This work concerned the ferric uptake regulator, Fur family, from Leptospiraceae.

Target sequence: MKFRLNKREVTDLLKEKGINPTAQRVEIAHLLYQKPQHLSADEILSLLNAEYEQVSQATVYNTLKLFVDKKVVRELIFSSDRIYYDSNTIPHHHFVDIDTGRIFDIPLCIIPVPELDRLNMGDAQILETTLVLRGRFPHRETHVQIQNDLSDHVVKNGERCARESGMNTGIEIGQPSLKSTAS

Starting binder, the first current lead: SKEALREIAKQVLGFGADVVYIIQRLSNGLYLIIEMKFDEDDDTLVEVRIYIMDKNGNEIEELASFTLNLQ

The predicted pose of the binder on its target:
């Protein structure tokens, strides 16, 4: 995962993805690539226009559509009223903390993409499978230990997994272990 | 299958989730959603809903609804 990209690095990313890096496209991408975050189109518009109007609403929406199409960002649906955009394009899942509204990335090495039998045999193909977990982010190990976890090294595995995936996750801190074998 | 859903529910049970959504993005622009809601009092019981959702997040059609027992 690439993170904390400056404007030159973002410009190079856009060119690599086949996008003409206009000034407004660079500003939108730079905002999204400053840190691990999940922003809606309205939040992007508000953040860019905080001091003075830099971009129109139409420009933001059209740019985000282009960025999704060219895989610069991922479109995330956490609720029916809002779409969020995520610069972390490595396949991953999310945990939504219902107490704080914070959203955490869960890499696939922690929770693999599940293999499910096809429930609908129509012409539609499954393009992507992801999980969204909603609850309270665990701060204690009690809840996780229900499954007879044999290992205290979940923190160690989460640390290695996050490093290998290039993601910043909350799994290393306060995340109780699941049953696992030493890697 | 129900066995696959049980395995997923067991795998994620320790993360403290009240509900888990399995979101499958389809080539026709729709989403197949499997919602697994853990029972507040008995974490071996999971209420499952399976439905189709459009790109705006609106539920279009419910395909199934049932209870899983993780025991």
């Amino acid at each position: 995962m690439k993170f904390r990209l400056n404007k030159r690095e973002v410009t190079d990313l856009l060119k690599e993805k086949g996008i003409n890096p206009t000034a407004q496209r660079v500003e939108i991408a730079h905002l999204l690539y400053q840190k691990p975050q999940h922003l809606s189109a309205d939040e992007i518009l508000s953040l860019l226009n905080a001091e003075y109007e830099q971009v129109s609403q139409a420009t933001v929406y059209n740019t985000l559509k282009l960025f999704v199409d060219k895989k610069v960002v991922r479109e995330l649906i956490f609720s029916s009223d809002r779409i969020y955009y995520d610069s972390n394009t490595i396949p991953h899942h999310h945990f939504v903390d219902i107490d704080t509204g914070r959203i955490f990335d869960i890499p696939l090495c922690i929770i693999p993409v599940p293999e499910l039998d096809r429930l609908n045999m129509g012409d539609a193909q499954i393009l992507e499978t992801t999980l969204v977990l909603r609850g309270r982010f665990p701060h204690r190990e009690t809840h996780v230990q229900i499954q007879n976890d044999l290992s205290d090294h979940v923190v160690k595995n989460g640390e290695r997994c996050a490093r290998e995936s290039g993601m910043n996750t909350g799994i290393e801190i306060g995340q109780p272990s699941l049953k696992s074998t030493a890697s | 299958s129900k066995e696959a859903l049980r395995e997923i529910a067991k795998q994620v049970l320790g993360f403290g989730a009240d509900v888990v959504y399995i979101i499958q993005r389809l080539s026709n622009g729709l989403y197949l959603i499997i919602e697994m809601k853990f029972d507040e009092d008995d974490d071996t019981l999971v209420e499952v809903r399976i439905y189709i959702m459009d790109k705006n997040g609106n539920e279009i059609e419910e395909l199934a609804s049932f209870t899983l027992n993780l025991q």

Every structure and every effect on binding given here was computed from models, and none has been tested at the bench.

The first mutant carried I to V at position 22, on the binder's first strand. In the current lead, I22 packed against L116 and L131 of the target. Bottom line on I to V at position 22: predicted binding unaffected, so the lead stood. V22 kept L131 but lost L116. The shorter side chain probably reaches less far, and the model assigned that lost contact little cost.

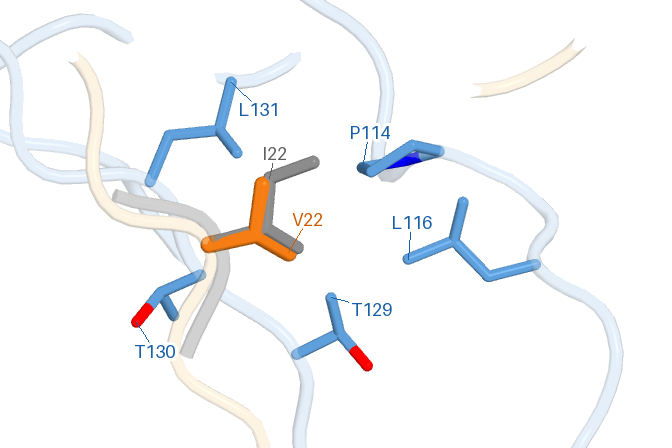
Close-up of I to V at position 22, with the old side chain in gray, the new one in orange and target residues P114, L116, T129, T130 and L131 in blue. Here and below, any dashes link polar atoms that lie close in one sampled model; only those that persist from model to model count as bonds in the text.

Next came V to Y at position 12, on helix 1. V12 made only loose contact with the target's I111, L131 and L133. Comment attached to V to Y at position 12: seems not to matter for predicted binding. The lead was kept. Y12 settled firmly against all three residues, but the binder's F15 gave up I110, I111 and L133. The larger aromatic ring probably took over surface that F15 had been covering, leaving little net gain.

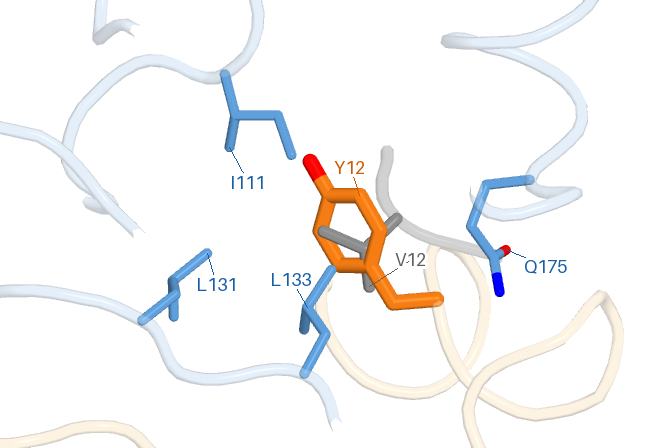
Close-up of V to Y at position 12, with target residues I111, L131, L133 and Q175.

The third mutant paired K to V at position 10 with G to T at position 16. K10, on helix 1, had no steady contact with the target; G16, in the loop after that helix, lightly touched F95, G135 and R136. The double mutant, scored against the target: no change in predicted affinity, and neither mutation was carried forward. V10 still touched nothing steadily, and T16 stayed loosely near G135 and R136. Nearby, I8 gained L131 and the Q11 side chain gained a hydrogen bond to the backbone of P112, while F15 lost I110. These mixed shifts may have offset one another.

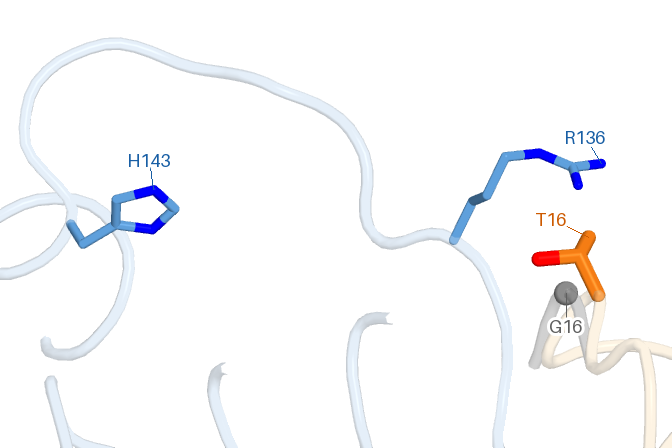
Close-up of G to T at position 16, with target residues R136 and H143.

The fourth mutation was Q to V at position 24, on strand 1. Q24 packed on I126 and T129 and hydrogen-bonded to T129. The Q to V mutation at position 24 was predicted to spare affinity for the target; the lead did not change. V24 kept I126 but lost T129 altogether, since valine's side chain cannot hydrogen-bond. The binder's Y21 and I22 also lost V132 and L116. The contacts alone would suggest a penalty, and they do not explain why none was predicted.

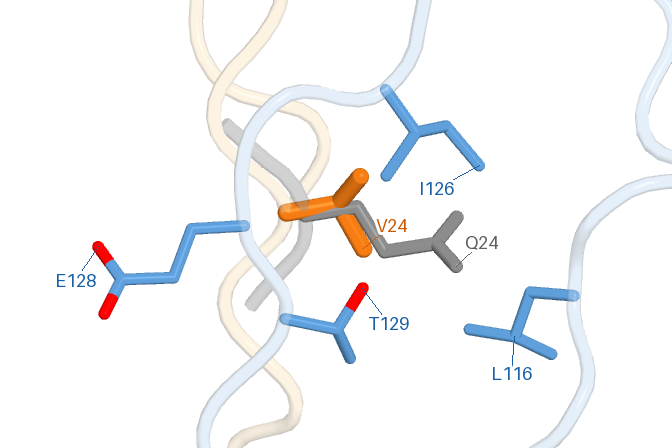
Close-up of Q to V at position 24, with target residues L116, I126, E128 and T129.

D to V at position 43 followed, in a loop where D43 had no steady contact with the target. Bottom line on D to V at position 43: predicted binding unaffected, and the lead remained as it was. V43 made no steady contact either. A side chain so detached from the interface probably has little direct say in binding.

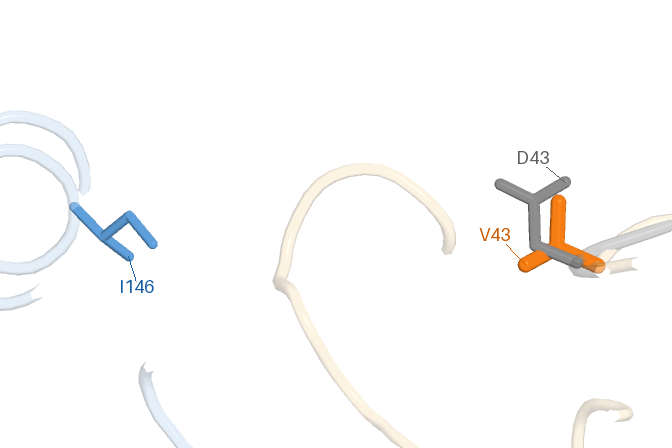
Close-up of D to V at position 43, with target residue I146.

The sixth mutant combined S to N at position 1 with I to V at position 8. S1, at the start of the chain, lay loosely by the target's D117; I8, on helix 1, packed on P114 and L116. Comment attached to the pair: seems not to matter for predicted binding. The lead was retained. N1 stayed loosely by D117, V8 held P114 but lost L116, and the binder's N28 lost A124. Valine is shorter than isoleucine, which probably accounts for the missing L116 contact.

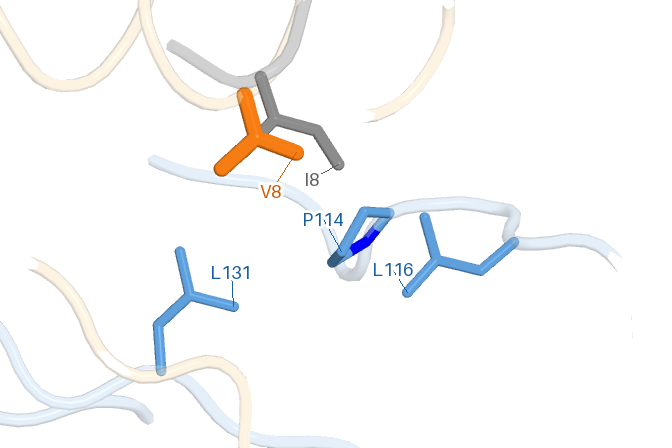
Close-up of I to V at position 8, with target residues P114, L116 and L131.

V to T at position 19 came next, on strand 1. V19 paired backbone to backbone with the target's R134 and also packed its side chain there. V to T at position 19, scored against the target: no change in predicted affinity, so V19 stayed in the lead. T19 kept the backbone pairing and lost the side-chain packing. The pairing does not depend on the side chain's identity, which may be why the swap was tolerated.

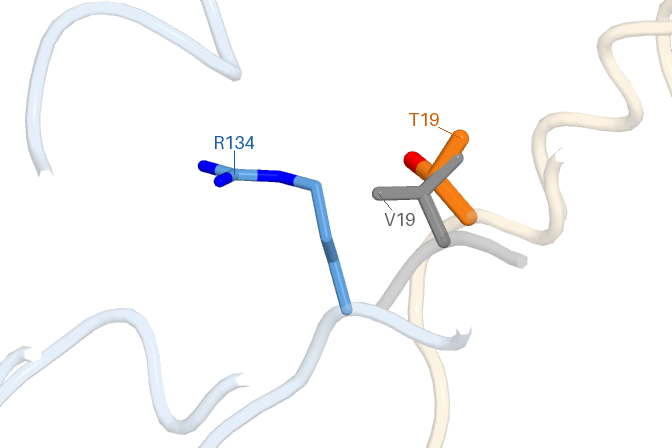
Close-up of V to T at position 19, with target residue R134.

The eighth mutation was S to H at position 27, in the loop after strand 1. S27 paired through its backbone with Q125, hydrogen-bonded through its side chain to the Q125 backbone, and packed on Q125 and L127. The S to H mutation at position 27 was predicted to spare affinity for the target, and the lead was unchanged. H27 kept all of these contacts and added A124, while neighboring N28 lost A124. The bulkier ring probably just replaced its neighbor there.

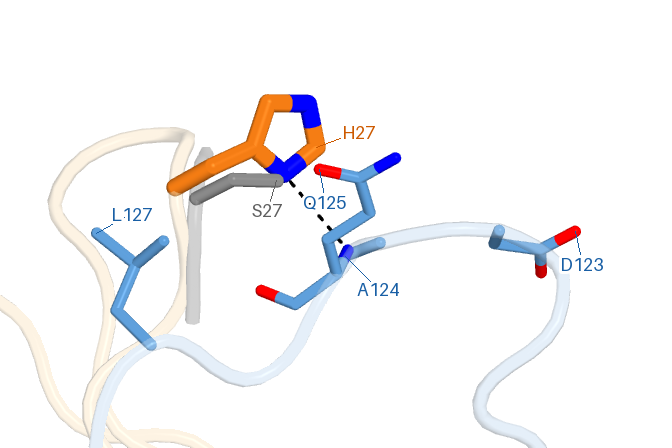
Close-up of S to H at position 27, with target residues D123, A124, Q125 and L127.

F to N at position 15 was then tried, near the end of helix 1. F15 packed on five target residues: F95, I110, I111, L133 and L178. Bottom line on F to N at position 15: predicted binding unaffected, with F15 kept in the lead. N15 held no steady contact at all. A small polar side chain is a poor match for this greasy patch, so a loss would have been the natural expectation; the contacts do not explain its absence.

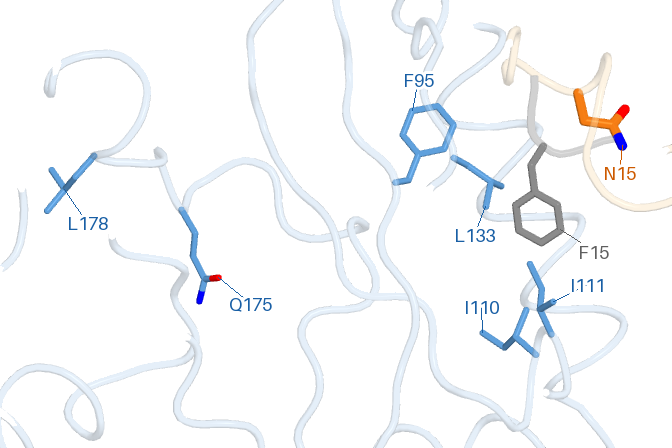
Close-up of F to N at position 15, with target residues F95, I110, I111, L133, Q175 and L178.

The tenth mutant carried I to V at position 23, on strand 1. I23 paired through its backbone with the target's T130 and packed on V132. Comment attached to I to V at position 23: seems to help predicted binding. The mutant became the current lead, carrying V23 forward. V23 kept the pairing but lost V132. Elsewhere, Y21 and M53 of the binder now packed on the target's F78, and G57 paired through its backbone with S80. The slimmer side chain may have let these neighbors settle closer.

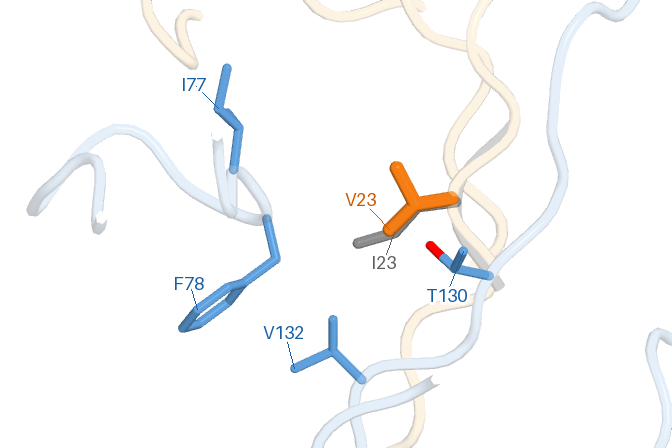
Close-up of I to V at position 23, with target residues I77, F78, T130 and V132.

On that lead, V to N at position 23 was combined with Y to F at position 51, on strand 3. V23 paired with T130; Y51 lightly touched F78. The double mutant, scored against the target: a loss in predicted affinity, and V23 and Y51 were retained. N23 kept the pairing and added a side-chain hydrogen bond to the backbone of I77, and Y21 gained S79. Yet F51 touched nothing steadily, Y21 lost V132, M53 lost F78, and G57 lost S80. A polar side chain probably suits this greasy surrounding poorly, though the two mutations cannot be separated.

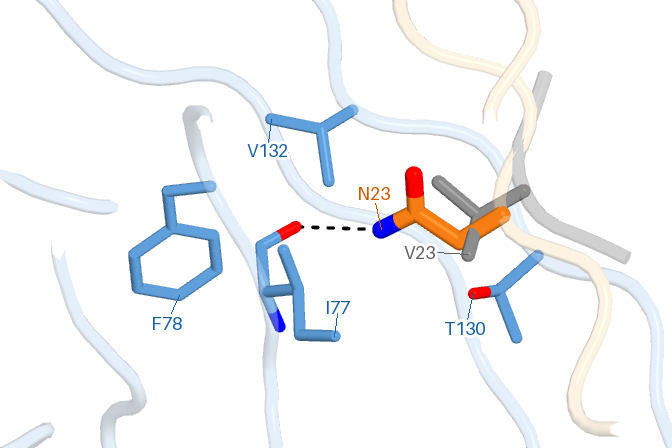
Close-up of V to N at position 23, with target residues I77, F78, T130 and V132.

L to S at position 32, on strand 2, was made alone. L32 packed on the target's L119. The L to S mutation at position 32 was predicted to compromise affinity for the target, so L32 stayed. S32 only grazed L119, and the contacts of Y21 and M53 with F78 and of G57 with S80 disappeared. Serine is probably too small and too polar to cover L119.

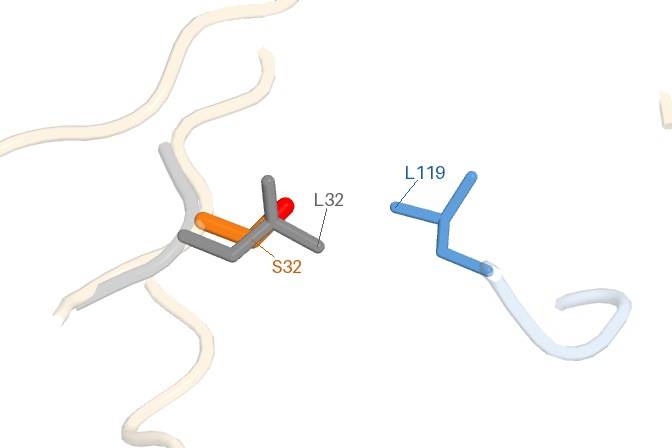
Close-up of L to S at position 32, with target residue L119.

The next mutant joined V to L at position 19 with L to M at position 32. V19 now contacted R134 through backbone pairing only, and L32 packed on L119. Bottom line on the pair: poorer predicted binding, and the lead was unchanged. L19 packed on R134 and M32 kept L119, but the same contacts to F78 and S80 were lost. Leucine offers no charge to answer the arginine, which may be part of the reason; the shares of the two mutations are unknown.

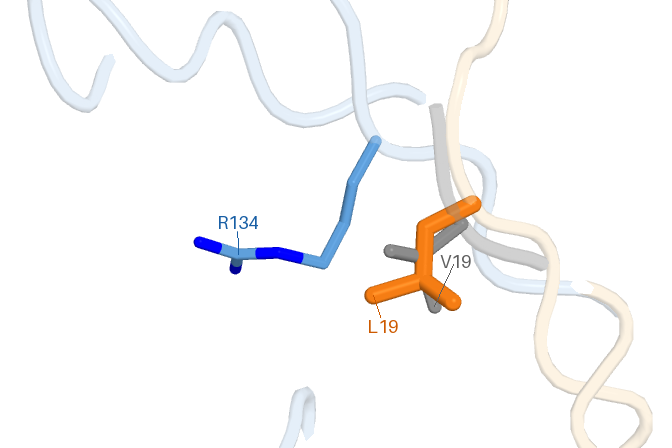
Close-up of V to L at position 19, with target residue R134.

Q to I at position 11, on helix 1, was paired with Q to W at position 24. Q11 lightly touched I110, I111 and P112; Q24 packed on I126 and T129 and hydrogen-bonded to T129. Comment attached to the pair: seems to hurt predicted binding. Both glutamines were kept. I11 packed on I111, and W24 kept its predecessor's contacts and added L116, but G57 lost its pairing with S80. The bulky tryptophan may have disturbed the fit, though the contacts give no clear answer.

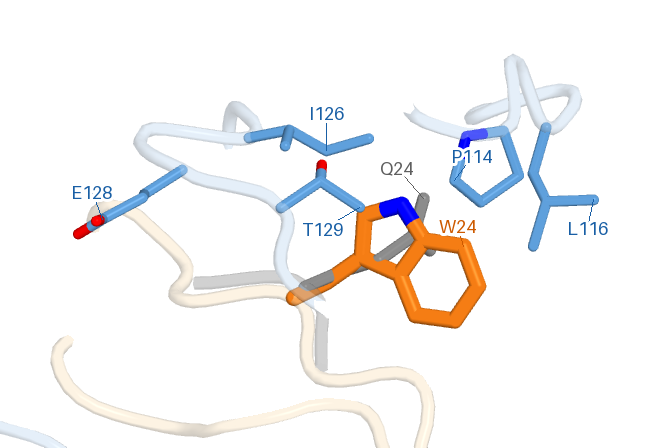
Close-up of Q to W at position 24, with target residues P114, L116, I126, E128 and T129.

The fifteenth mutant combined V to E at position 19 with L to I at position 32. V19 was paired with R134 through its backbone, and L32 packed on L119. The double mutant, scored against the target: a gain in predicted affinity. It became the current lead, carrying E19 and I32 forward. E19 kept the pairing, packed on R134 and formed a salt bridge with it; I32 kept L119 and added M121. E7, I8 and Q11 gained P114, L131 and I111, while Y21 lost V132. Opposite charges at position 19 are a likely contributor, but neither mutation was isolated.

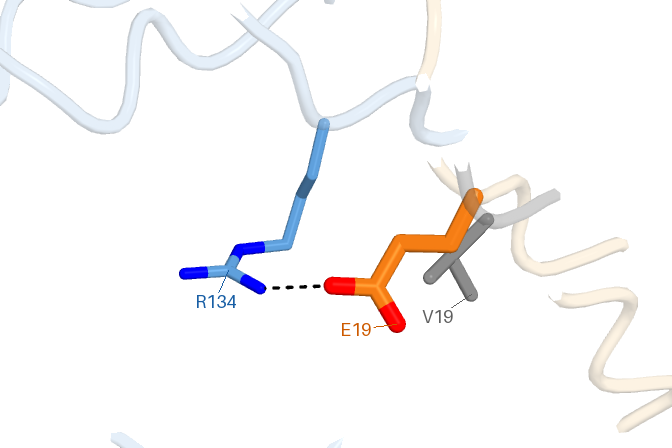
Close-up of V to E at position 19, with target residue R134.

Last came S to K at position 1 with Q to Y at position 11. The S1 backbone hydrogen-bonded to D117; Q11 packed on I111, and its side chain hydrogen-bonded to the backbone of P112. The paired mutations were predicted to spare affinity for the target, and neither was adopted. K1 kept its bond and packed on D117, while Y11 packed on I111 and P112 and bonded to the backbone of I110. Against that, E7 lost P114, I8 lost L131, and E19 lost its packing on R134. The new contacts were probably offset by those losses.

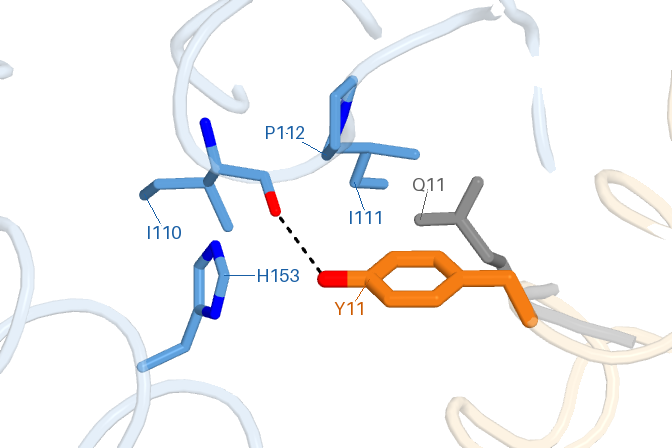
Close-up of Q to Y at position 11, with target residues I110, I111, P112 and H153.

The overall best was therefore the lead carrying V23, E19 and I32, predicted to bind far better than the starting design.

Final binder: SKEALREIAKQVLGFGADEVYIVQRLSNGLYIIIEMKFDEDDDTLVEVRIYIMDKNGNEIEELASFTLNLQ

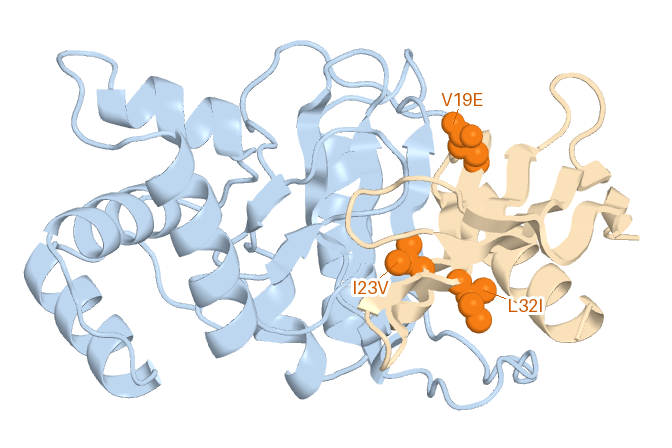
The whole final complex, with the target in pale blue, the binder in pale orange and the side chains that differ from the start shown as orange spheres.

Taken together, the predictions favor a binder whose first strand pairs along the target's 127 to 134 stretch, with side chains matched to what lies opposite. Position 19 faces R134 and favors an acid: threonine made no difference in the starting design, leucine came with a loss and glutamate with a gain, though the last two each arrived alongside a change at position 32. Position 23 favors a slim, greasy valine over isoleucine; asparagine there is best avoided, with the caveat that Y51F accompanied it. Position 32 needs a greasy side chain over L119. Serine failed there by itself, and isoleucine, which also reached M121, was part of a gain.

The modelled contacts with F78 and S80, made by Y21, M53 and G57, appeared with the gain at position 23 and were wholly or partly lost in every mutant predicted to be worse, so they look worth protecting. R25 forms a salt bridge with E128, but it was never varied. Positions 8, 12, 22 and 27 tolerated the changes tried, as did position 15, despite its many contacts. At position 24, valine was tolerated, while tryptophan came with a loss shared with Q11I. Extra contact from a larger side chain was no guarantee of better predicted binding, especially where neighbors gave up their own.